Learning from mutants of a minibinder for bL17

The surface to be covered belongs to the large ribosomal subunit protein bL17 from the Terrabacteria group, a protein that is part of the bacterial ribosome. It is a strongly basic surface, built from helices, a strand and loops, with small and greasy patches between the arginines. The binder is a 73-residue minibinder that lays two helices across it. Structures and outcomes alike are computed here; nothing has been measured.

Target sequence: MGQRKLGRTSGHRHATFRSMVTALVLHDRIRTTEAKAKEIRSIAEKLISLAGREDLHSRRLVASYIASKDALKKLFSDIGPRYKDKPGGYTRIIKLEARRGDRAPLVIVELV

Starting binder sequence: DEEEDERRIRQLLEVLADFLIQLRILLSNIVQVASEPDSEERREEIRNNILAGIDILAEIKDVIERIKEVIEQ

Predicted structure:
Amino acid sequence: MGQRKLGRTSGHRHATFRSMVTALVLHDRIRTTEAKAKEIRSIAEKLISLAGREDLHSRRLVASYIASKDALKKLFSDIGPRYKDKPGGYTRIIKLEARRGDRAPLVIVELV
Amino acid sequence: DEEEDERRIRQLLEVLADFLIQLRILLSNIVQVASEPDSEERREEIRNNILAGIDILAEIKDVIERIKEVIEQ
């Protein structure tokens, strides 16, 4: 029995990450757990890099990930050009203060 | 001590607000996709966004528990 039908699980995990990256693009920063921040940082930086290229292939690839028209517009008209000459490092993670505990660390992910 | 607790609560409220923004984005996508002709791709996208929303609700619950812990300490 194929208990490894991870496509469904992978699908909603990707929907979570899409909503996070969309929020990051629209609002320049989001607050989330450190684990999720690390996951979406690499995705966000790849999309920003593609947005700086301005070719049709890159646009289609980014659009296959980001559904929000407003986020796409901002990514290609503002964010991509903003970082066009940088090889990477478009985002930073800032740890939020935490007291003792076993809870997942919380962070800010933001555009530099 | 009281000032530190207020700062922690404010930080946690900002985290909560960001999760709520993510939830709103998921809901907006569901509404938009629901207006399209019925298809397996449409149904799958709606299902995936609902499941992601359940994940975000779990994160919201966790943040509320953290706020409660600061208040009750």
């Amino acid at each position: 029995m194929g208990q490894r039908k991870l496509g469904r699980t992978s699908g909603h995990r990707h929907a979570t990450f899409r909503s996070m990256v969309t929020a990051l693009v629209l609002h320049d920063r989001i607050r989330t757990t450190e684990a999720k921040a690390k996951e979406i940082r690499s995705i966000a930086e790849k999309l920003i890099s593609l947005a700086g290229r301005e070719d049709l292939h890159s646009r289609r690839l980014v659009a296959s990930y980001i559904a929000s028209k407003d986020a796409l517009k901002k990514l290609f008209s503002d964010i991509g050009p903003r970082y066009k000459d940088k090889p990477g490092g478009y985002t930073r993670i800032i740890k939020l203060e935490a007291r003792r505990g076993d809870r997942a660390p919380l962070v800010i992910v933001e555009l530099v | 001590d009281e000032e530190e607790d207020e700062r922690r609560i404010r930080q946690l409220l900002e985290v909560l607000a960001d999760f709520l923004i993510q939830l709103r984005i998921l809901l907006s996508n569901i509404v938009q996709v629901a207006s399209e002709p019925d298809s397996e791709e449409r149904r799958e996208e709606i299902r995936n966004n609902i499941l992601a929303g359940i994940d975000i609700l779990a994160e919201i619950k966790d943040v509320i528990e953290r706020i409660k812990e600061v208040i009750e300490q």

In the starting model, helix 1 of the binder runs along the target strand at Ile30, Arg31 and Thr32, and over the target helix from Ala15 to Ala23. Helix 2 covers target residues Gly11, His12, Ala15 and Thr16, and reaches Lys36 and Arg103. Each mutant below is made from the template, the best design so far, and replaces it only if it is predicted to be better.

Problem: Evaluate the effect of D18E, in helix 1, together with Q73R, at the C-terminal end, on the affinity of the binder for the target.

Solution: Affinity is predicted to fall sharply, so the template stays. Its Asp18 packs on target Ile30 and Arg31, forms a salt bridge with Arg31 and hydrogen-bonds to that residue's backbone; Gln73 has no steady contact. The mutant's modelled pose is too uncertain to show what replaces these contacts. Glutamate keeps the charge but is longer, and may not fit the same spot.

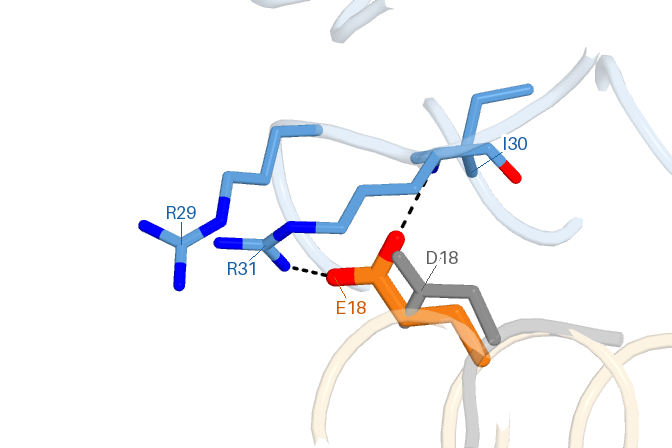
Close-up of D18E beside target residues Arg29, Ile30 and Arg31, with the old side chain gray, the new one orange and the target blue. Only one of the repeated predictions is pictured each time, with dashes for its possible hydrogen bonds; the text goes by what most predictions agree on, which may be fewer bonds.

Problem: In the computational model, do L26F, in helix 1, and N48D, in helix 2, tighten or loosen the complex with the target?

Solution: They loosen it greatly, by prediction, and the template is kept. There, Leu26 packs on target Ala15 and Ser19, while Asn48 packs on target Gly11 and His12. No reliable pose emerges for the mutant. The bulkier phenylalanine may crowd the small target residues, but the pair doesn't show which change matters.

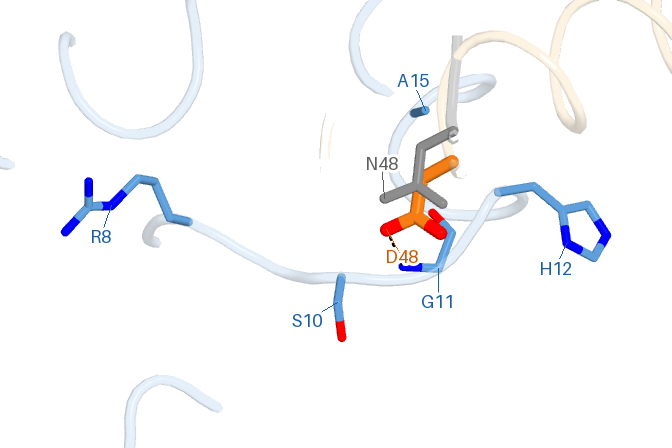
Close-up of N48D with target residues Arg8, Ser10, Gly11, His12 and Ala15.

Problem: What are R8E and D18P, both in helix 1, likely to do to binding?

Solution: Likely diminish it, and by a lot, according to the model; the template is unchanged. Arg8 of the binder only grazes target Glu97, whereas Asp18 holds Arg31 through packing, a salt bridge and a backbone hydrogen bond. The new contacts can't be read with confidence. A likely reason is that proline disrupts helices and has no side-chain group for hydrogen bonding.

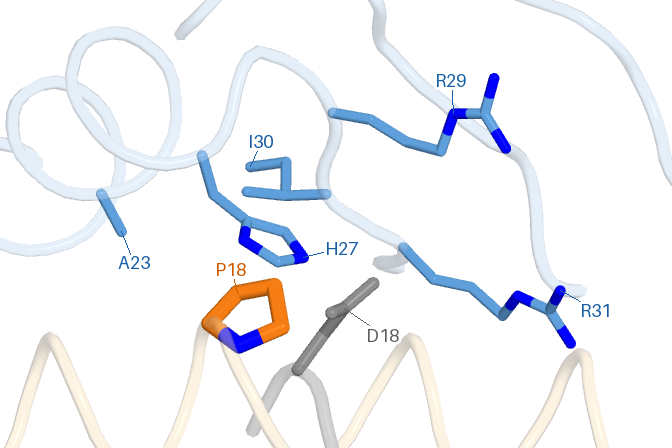
Close-up of D18P near target residues Ala23, His27, Arg29, Ile30 and Arg31.

Problem: I was wondering whether you might tell me if changing D18E in helix 1 and L51N in helix 2 makes this binder a weaker binder of the target.

Solution: Yes, a much weaker binder is predicted, and the template remains. This time the pose is readable. Glu18 still packs on target Ile30 and Arg31, but loses both the salt bridge and the hydrogen bond to the backbone of Arg31. Asn51 still packs on target His12, as Leu51 does. The lost hydrogen bond may account for part of the drop, though the polar residue at 51 could contribute.

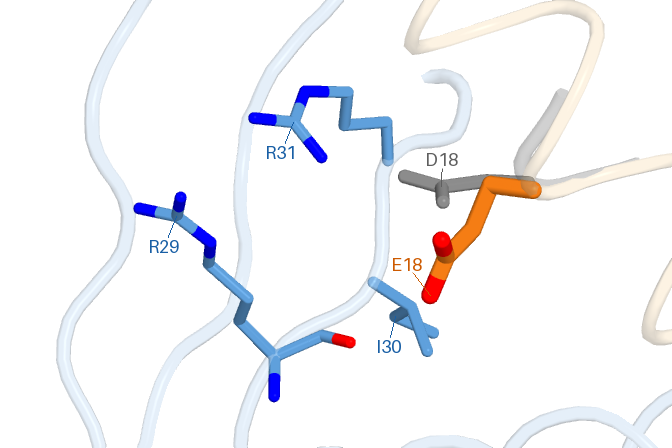
Close-up of D18E with target residues Arg29, Ile30 and Arg31.

Problem: Evaluate the effect of Q11H and D18V, both in helix 1, on the affinity of the binder for the target.

Solution: A large decrease in affinity is predicted, so the template stands. His11 gains packing and a hydrogen bond to target Arg31, where Gln11 only brushes Leu96 and Glu97. Val18 keeps its packing on Ile30 but loses everything it had with Arg31. The whole pose shifts, and Val15, Phe19 and Arg66 each lose a contact. Valine can't hydrogen-bond through its side chain, which probably hurts here.

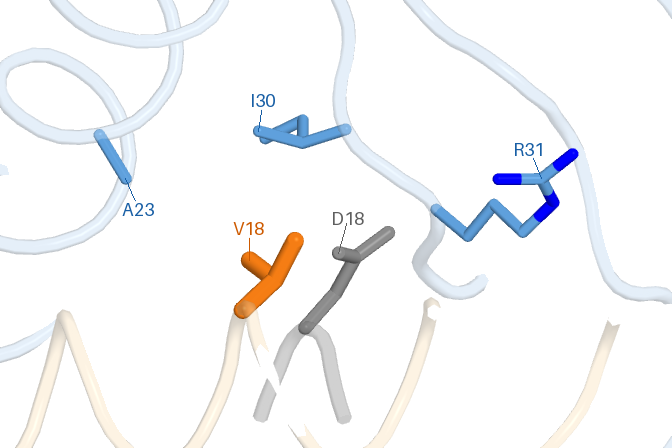
Close-up of D18V beside target residues Ala23, Ile30 and Arg31.

Problem: In the computational model, do D5S, near the start of helix 1, and Q73N, at the C-terminal end, tighten or loosen the complex with the target?

Solution: Neither; the modelled complex is about as strong as before, and the template is retained. Neither position has a steady target contact before or after the changes, which fits the flat result.

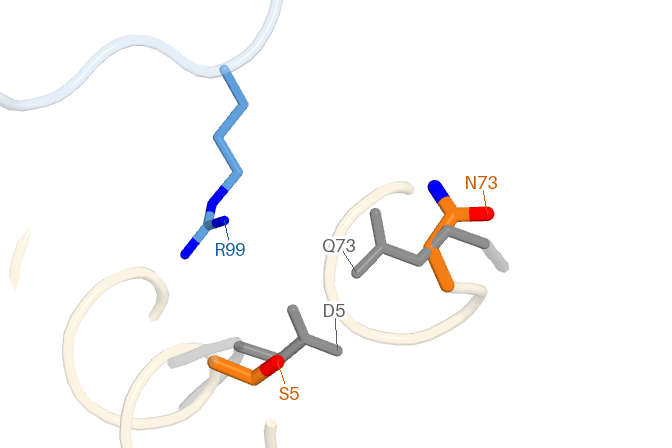
Close-up of D5S and Q73N, with target residue Arg99.

Problem: What are D18S, in helix 1, and N48D, in helix 2, likely to do to binding?

Solution: Likely enhance it, in the model's view. Both changes are carried forward into a new template. Ser18 gives up the salt bridge with target Arg31 and the packing on Ile30, yet it still packs on Arg31 and hydrogen-bonds to its backbone. Asp48 packs on target Gly11 and His12 just as Asn48 did. Serine may suit the spot because it is small and still polar, and an acid at 48 suits a basic target, but the two gains can't be separated.

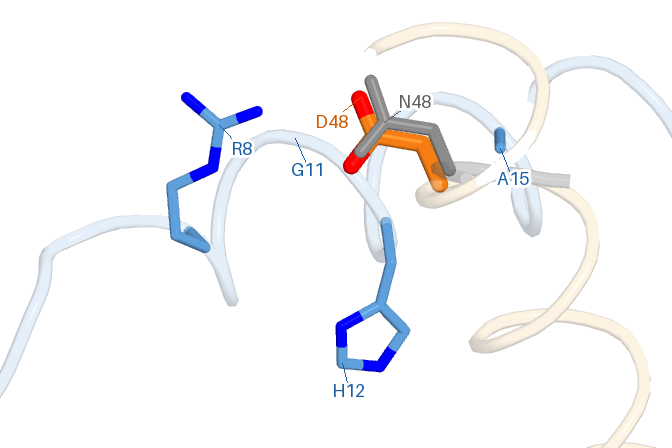
Close-up of N48D with target residues Arg8, Gly11, His12 and Ala15.

Problem: I was wondering whether you might tell me if S18Y, in helix 1, with D62Y, in helix 2, makes this binder a weaker binder of the target.

Solution: Yes, much weaker by prediction, and the template holds. Ser18 has its hydrogen bond to the backbone of target Arg31, and Asp62 has a salt bridge with target Arg103. The mutant gives no trustworthy pose, so the fate of both is unknown. Tyrosine is far larger than serine, and at 62 it removes a negative charge; either could be to blame.

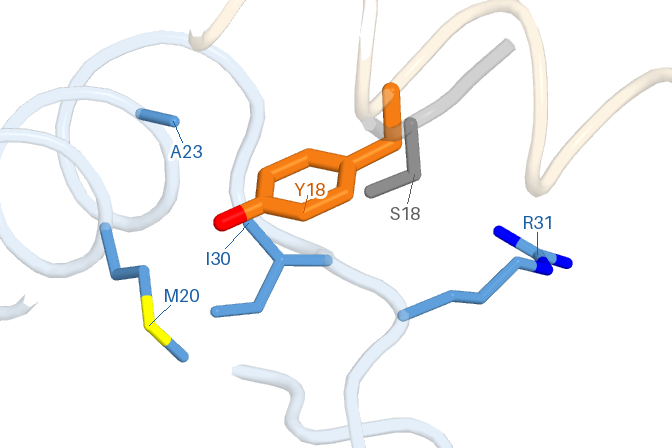
Close-up of S18Y with target residues Met20, Ala23, Ile30 and Arg31.

Problem: Evaluate the effect of A17Q and I25D, both in helix 1, on the affinity of the binder for the target.

Solution: Affinity is predicted to decrease strongly; the template is not replaced. Position 17 has no steady contact either way. Ile25, however, packs on target Ser19, Thr22 and Ala23, and Asp25 trades all of that for one hydrogen bond to target His27. Neighboring Leu26 also loses its packing on Ser19. A charged side chain probably pays a price where a greasy one was buried.

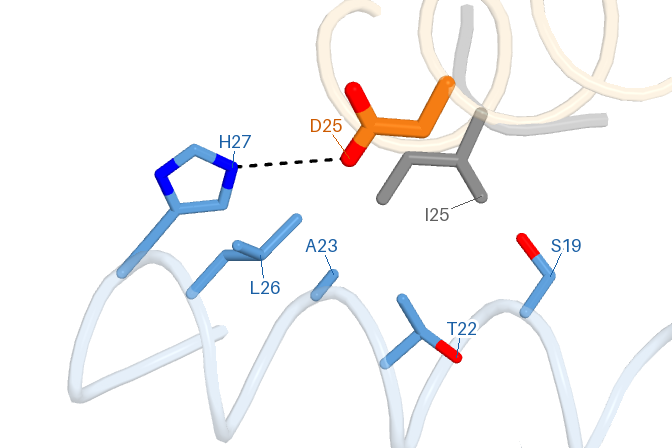
Close-up of I25D near target residues Ser19, Thr22, Ala23, Leu26 and His27.

Problem: In the computational model, do F19L, in helix 1, and E65R, in helix 2, tighten or loosen the complex with the target?

Solution: They are predicted to loosen it badly, and the template stays in place. Phe19 packs on target Thr32, while Leu19 finds no steady contact. Arg65 brings a positive charge close to target Arg103, where Glu65 only grazed it. Asp62 loses its salt bridge with that same arginine, and Val15 and Arg66 lose contacts too. Repulsion between like charges is a plausible cause, alongside the smaller side chain at 19.

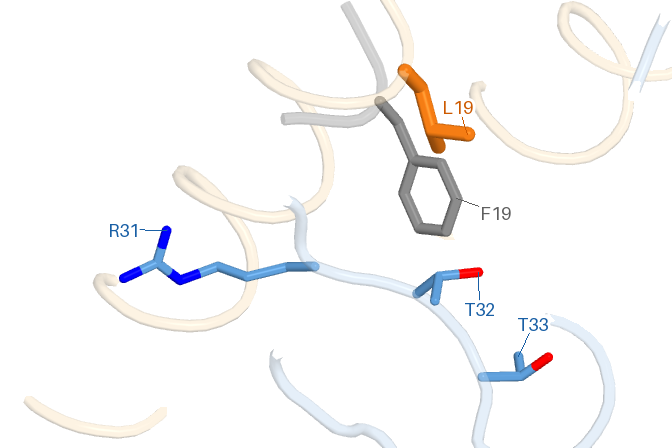
Close-up of F19L with target residues Arg31, Thr32 and Thr33.

Problem: What are V15S, in helix 1, and D48N, in helix 2, likely to do to binding?

Solution: Likely diminish it, plainly though not drastically, so the template is kept. Ser15 gains a hydrogen bond to target Arg31 but loses the packing on Leu106 that Val15 had. Asn48 keeps its packing on target Gly11 and His12 and adds a hydrogen bond to the backbone of His12. The mutant thus loses ground despite new hydrogen bonds. Losing a greasy contact at 15 and a negative charge at 48 may both count.

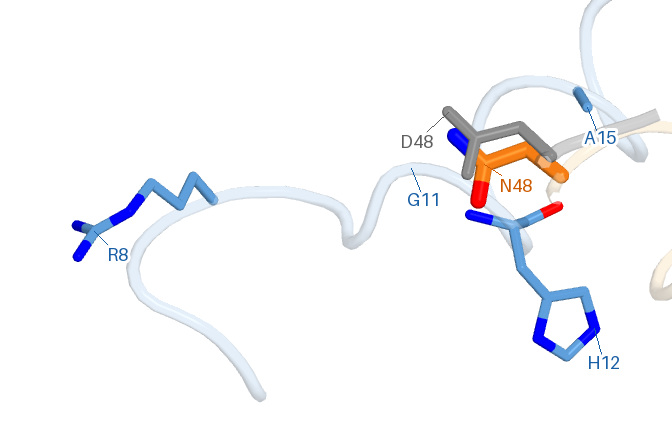
Close-up of D48N beside target residues Arg8, Gly11, His12 and Ala15.

Problem: I was wondering whether you might tell me if A52N and D62Y, both in helix 2, make this binder a weaker binder of the target.

Solution: Yes, a far weaker binder is expected, and the template is unaltered. Ala52 packs on target Ala15 and Thr16, and Asp62 pairs with target Arg103. The mutant's pose can't be trusted, so its contacts say little. Asparagine is larger and more polar than alanine, which may be awkward against small target residues, but D62Y clouds the reading.

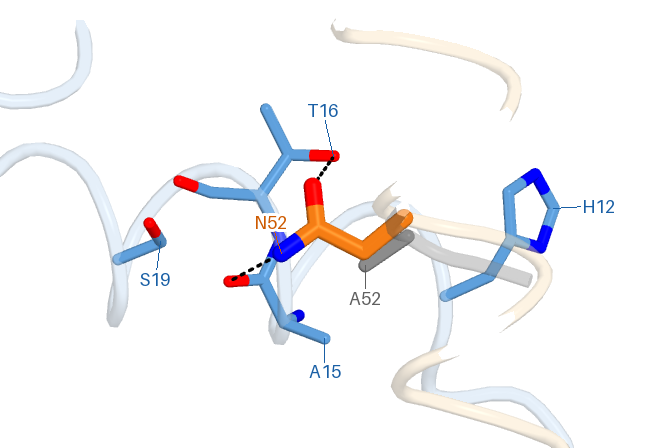
Close-up of A52N with target residues His12, Ala15, Thr16 and Ser19.

Problem: Evaluate the effect of E14K, in helix 1, and E59L, in helix 2, on the affinity of the binder for the target.

Solution: Affinity is predicted to drop by a wide margin, leaving the template as it was. Glu14 forms a salt bridge with target Arg31; Lys14 still packs there, but now sets like charge beside like. Leu59 packs on target Lys36 where Glu59 made a salt bridge. Two contacts appear elsewhere, from Glu45 to target Arg8 and from Asp48 to the backbone of target Gly11, without rescuing the mutant. Losing acids against a basic surface is the likely reason.

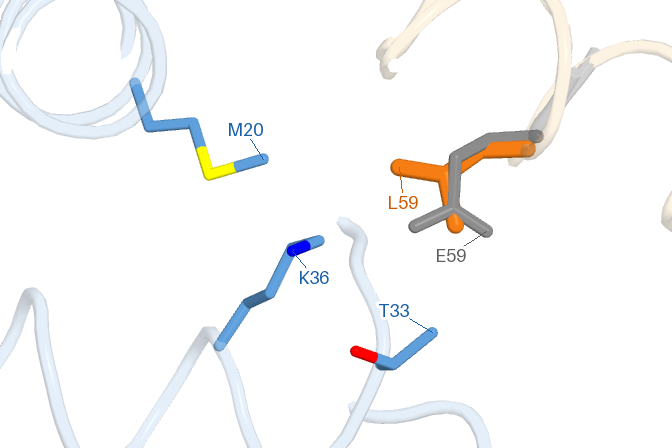
Close-up of E59L with target residues Met20, Thr33 and Lys36.

Problem: In the computational model, do F19L, in helix 1, and E65I, in helix 2, tighten or loosen the complex with the target?

Solution: They loosen it heavily, the model predicts, and the template remains. Leu19 merely grazes target Arg31 instead of packing on Thr32 as Phe19 does. Position 65 only skims target Arg103 before and after. That points to the loss of the large aromatic side chain at 19, although E65I also removes a negative charge.

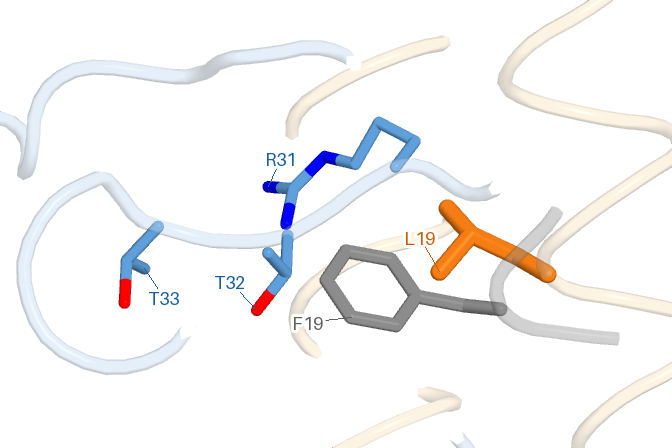
Close-up of F19L near target residues Arg31, Thr32 and Thr33.

Problem: What are R24Y, in helix 1, and D55S, in helix 2, likely to do to binding?

Solution: Likely nothing much, by prediction, so the template is retained. Arg24 only touches the edge of target His27, and Tyr24 has no steady contact. Asp55 hydrogen-bonds to target His12, while Ser55 loses that bond and just reaches Lys36. The contacts don't explain why the lost hydrogen bond costs so little.

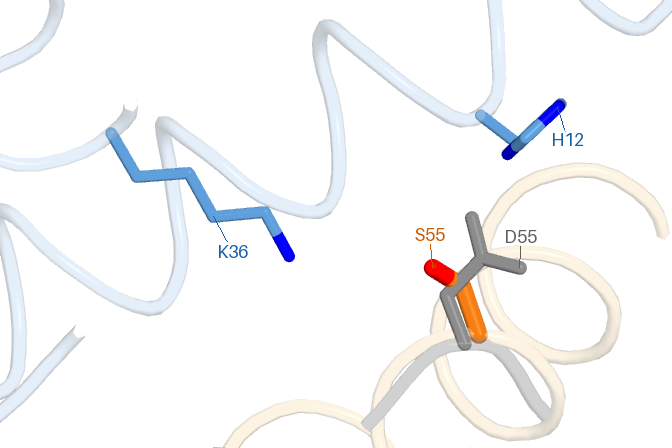
Close-up of D55S with target residues His12 and Lys36.

Problem: I was wondering whether you might tell me if L51M and D62A, both in helix 2, make this binder a weaker binder of the target.

Solution: Yes, a weaker binder is predicted, by a clear but moderate step, and the template carries on. Met51 packs on target His12 just as Leu51 does. Ala62 has no steady contact, whereas Asp62 had a salt bridge with target Arg103. The missing charge is the more visible loss, though the swap at 51 isn't excluded.

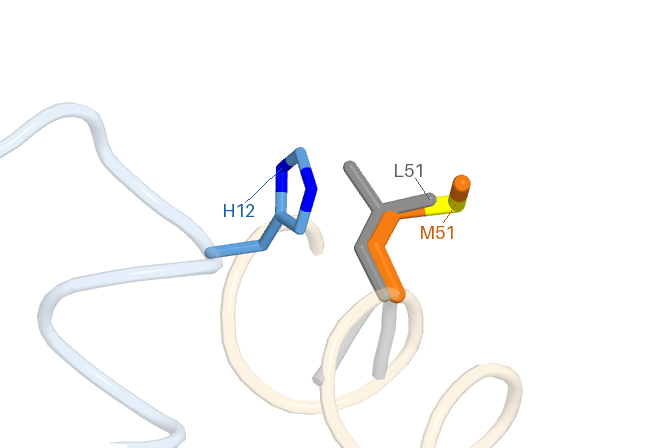
Close-up of L51M with target residue His12.

Problem: Evaluate the effect of Q22Y, in helix 1, and E59D, in helix 2, on the affinity of the binder for the target.

Solution: Affinity is predicted to increase, and both changes enter the new template. Gln22 hydrogen-bonds to the backbone of target Arg31. Tyr22 keeps that bond and also packs on target Met20, Ala23 and Ile30. Asp59 preserves the salt bridge with target Lys36. Elsewhere, Glu45 gains a salt bridge with target Arg18, and Ala52 now packs on His12. The aromatic ring's added greasy contact is a reasonable explanation, but E59D is not ruled out as a contributor.

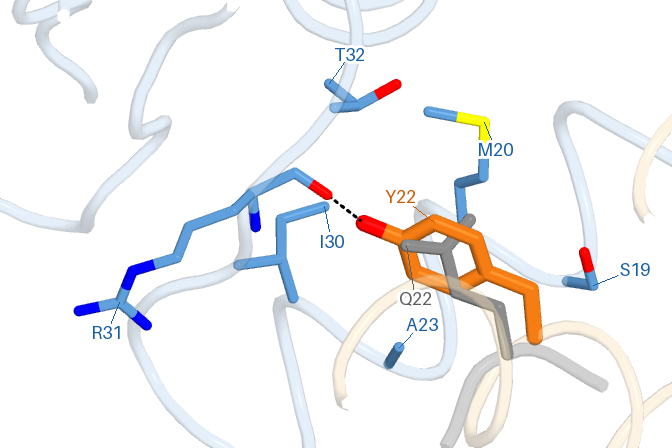
Close-up of Q22Y with target residues Ser19, Met20, Ala23, Ile30, Arg31 and Thr32.

Problem: In the computational model, do I21T, in helix 1, and D62E, in helix 2, tighten or loosen the complex with the target?

Solution: Neither; the modelled strength is about the same, and the template is kept. Ile21 packs on target His27, while Thr21 only skims His27 and Ala23. Glu62 makes a salt bridge with target Arg103, which Asp62 barely reaches in this template. A small loss and a small gain may cancel.

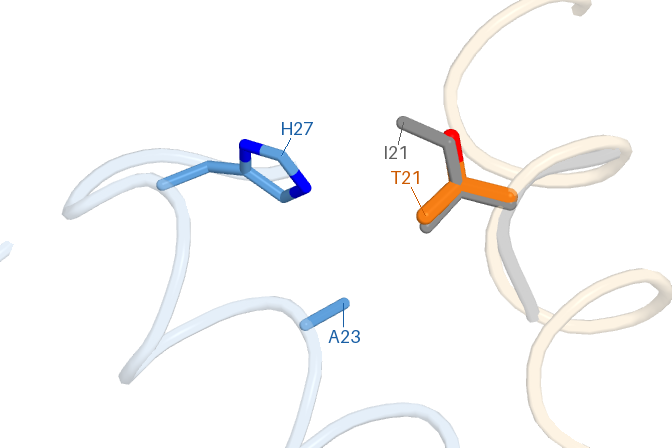
Close-up of I21T beside target residues Ala23 and His27.

The best design overall is therefore the template that carries D18S, N48D, Q22Y and E59D, predicted to be far better than the starting binder.

Final binder sequence: DEEEDERRIRQLLEVLASFLIYLRILLSNIVQVASEPDSEERREEIRDNILAGIDILADIKDVIERIKEVIEQ

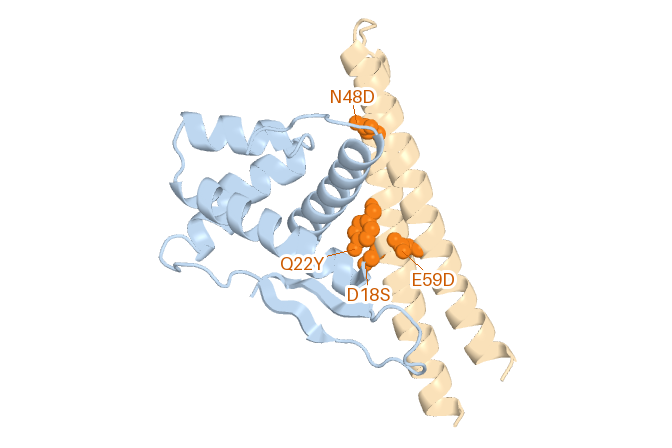
The whole final complex, with the target pale blue, the binder pale orange and the side chains that differ from the start shown as orange spheres.

What does this target want from a binder? Beside target Arg31, the predictions favor a small polar side chain at binder position 18. Serine and aspartate both hydrogen-bond to the Arg31 backbone, and serine sits in the better design. Glutamate, valine, proline and tyrosine there all came in much weaker mutants, each with a second change. Position 22 favors tyrosine, which joins greasy packing to a backbone hydrogen bond.

Along the rest of helix 1, the predictions favor greasy side chains at 15, 19, 25 and 26, with phenylalanine at 19 and isoleucine at 25 the better supported. In helix 2, alanine at 52 lies against small target residues, and leucine at 51 covers His12; the evidence on replacing either is mixed with other changes.

Around these contacts, the basic target favors acids: Glu14 facing Arg31, Asp59 facing Lys36, and Glu69 facing Arg100 and Arg103. At 62, either acid seems acceptable, while alanine and tyrosine appeared only in weaker mutants. Asp48 also belongs to the best design, though its own share is unproven.

Avoid adding positive charge near the target's arginines, burying a charge at 25, or trimming the aromatic ring at 19. Positions 5, 21, 24 and 55 look more forgiving, at least for the changes tried, so they are less likely places to find a large predicted gain.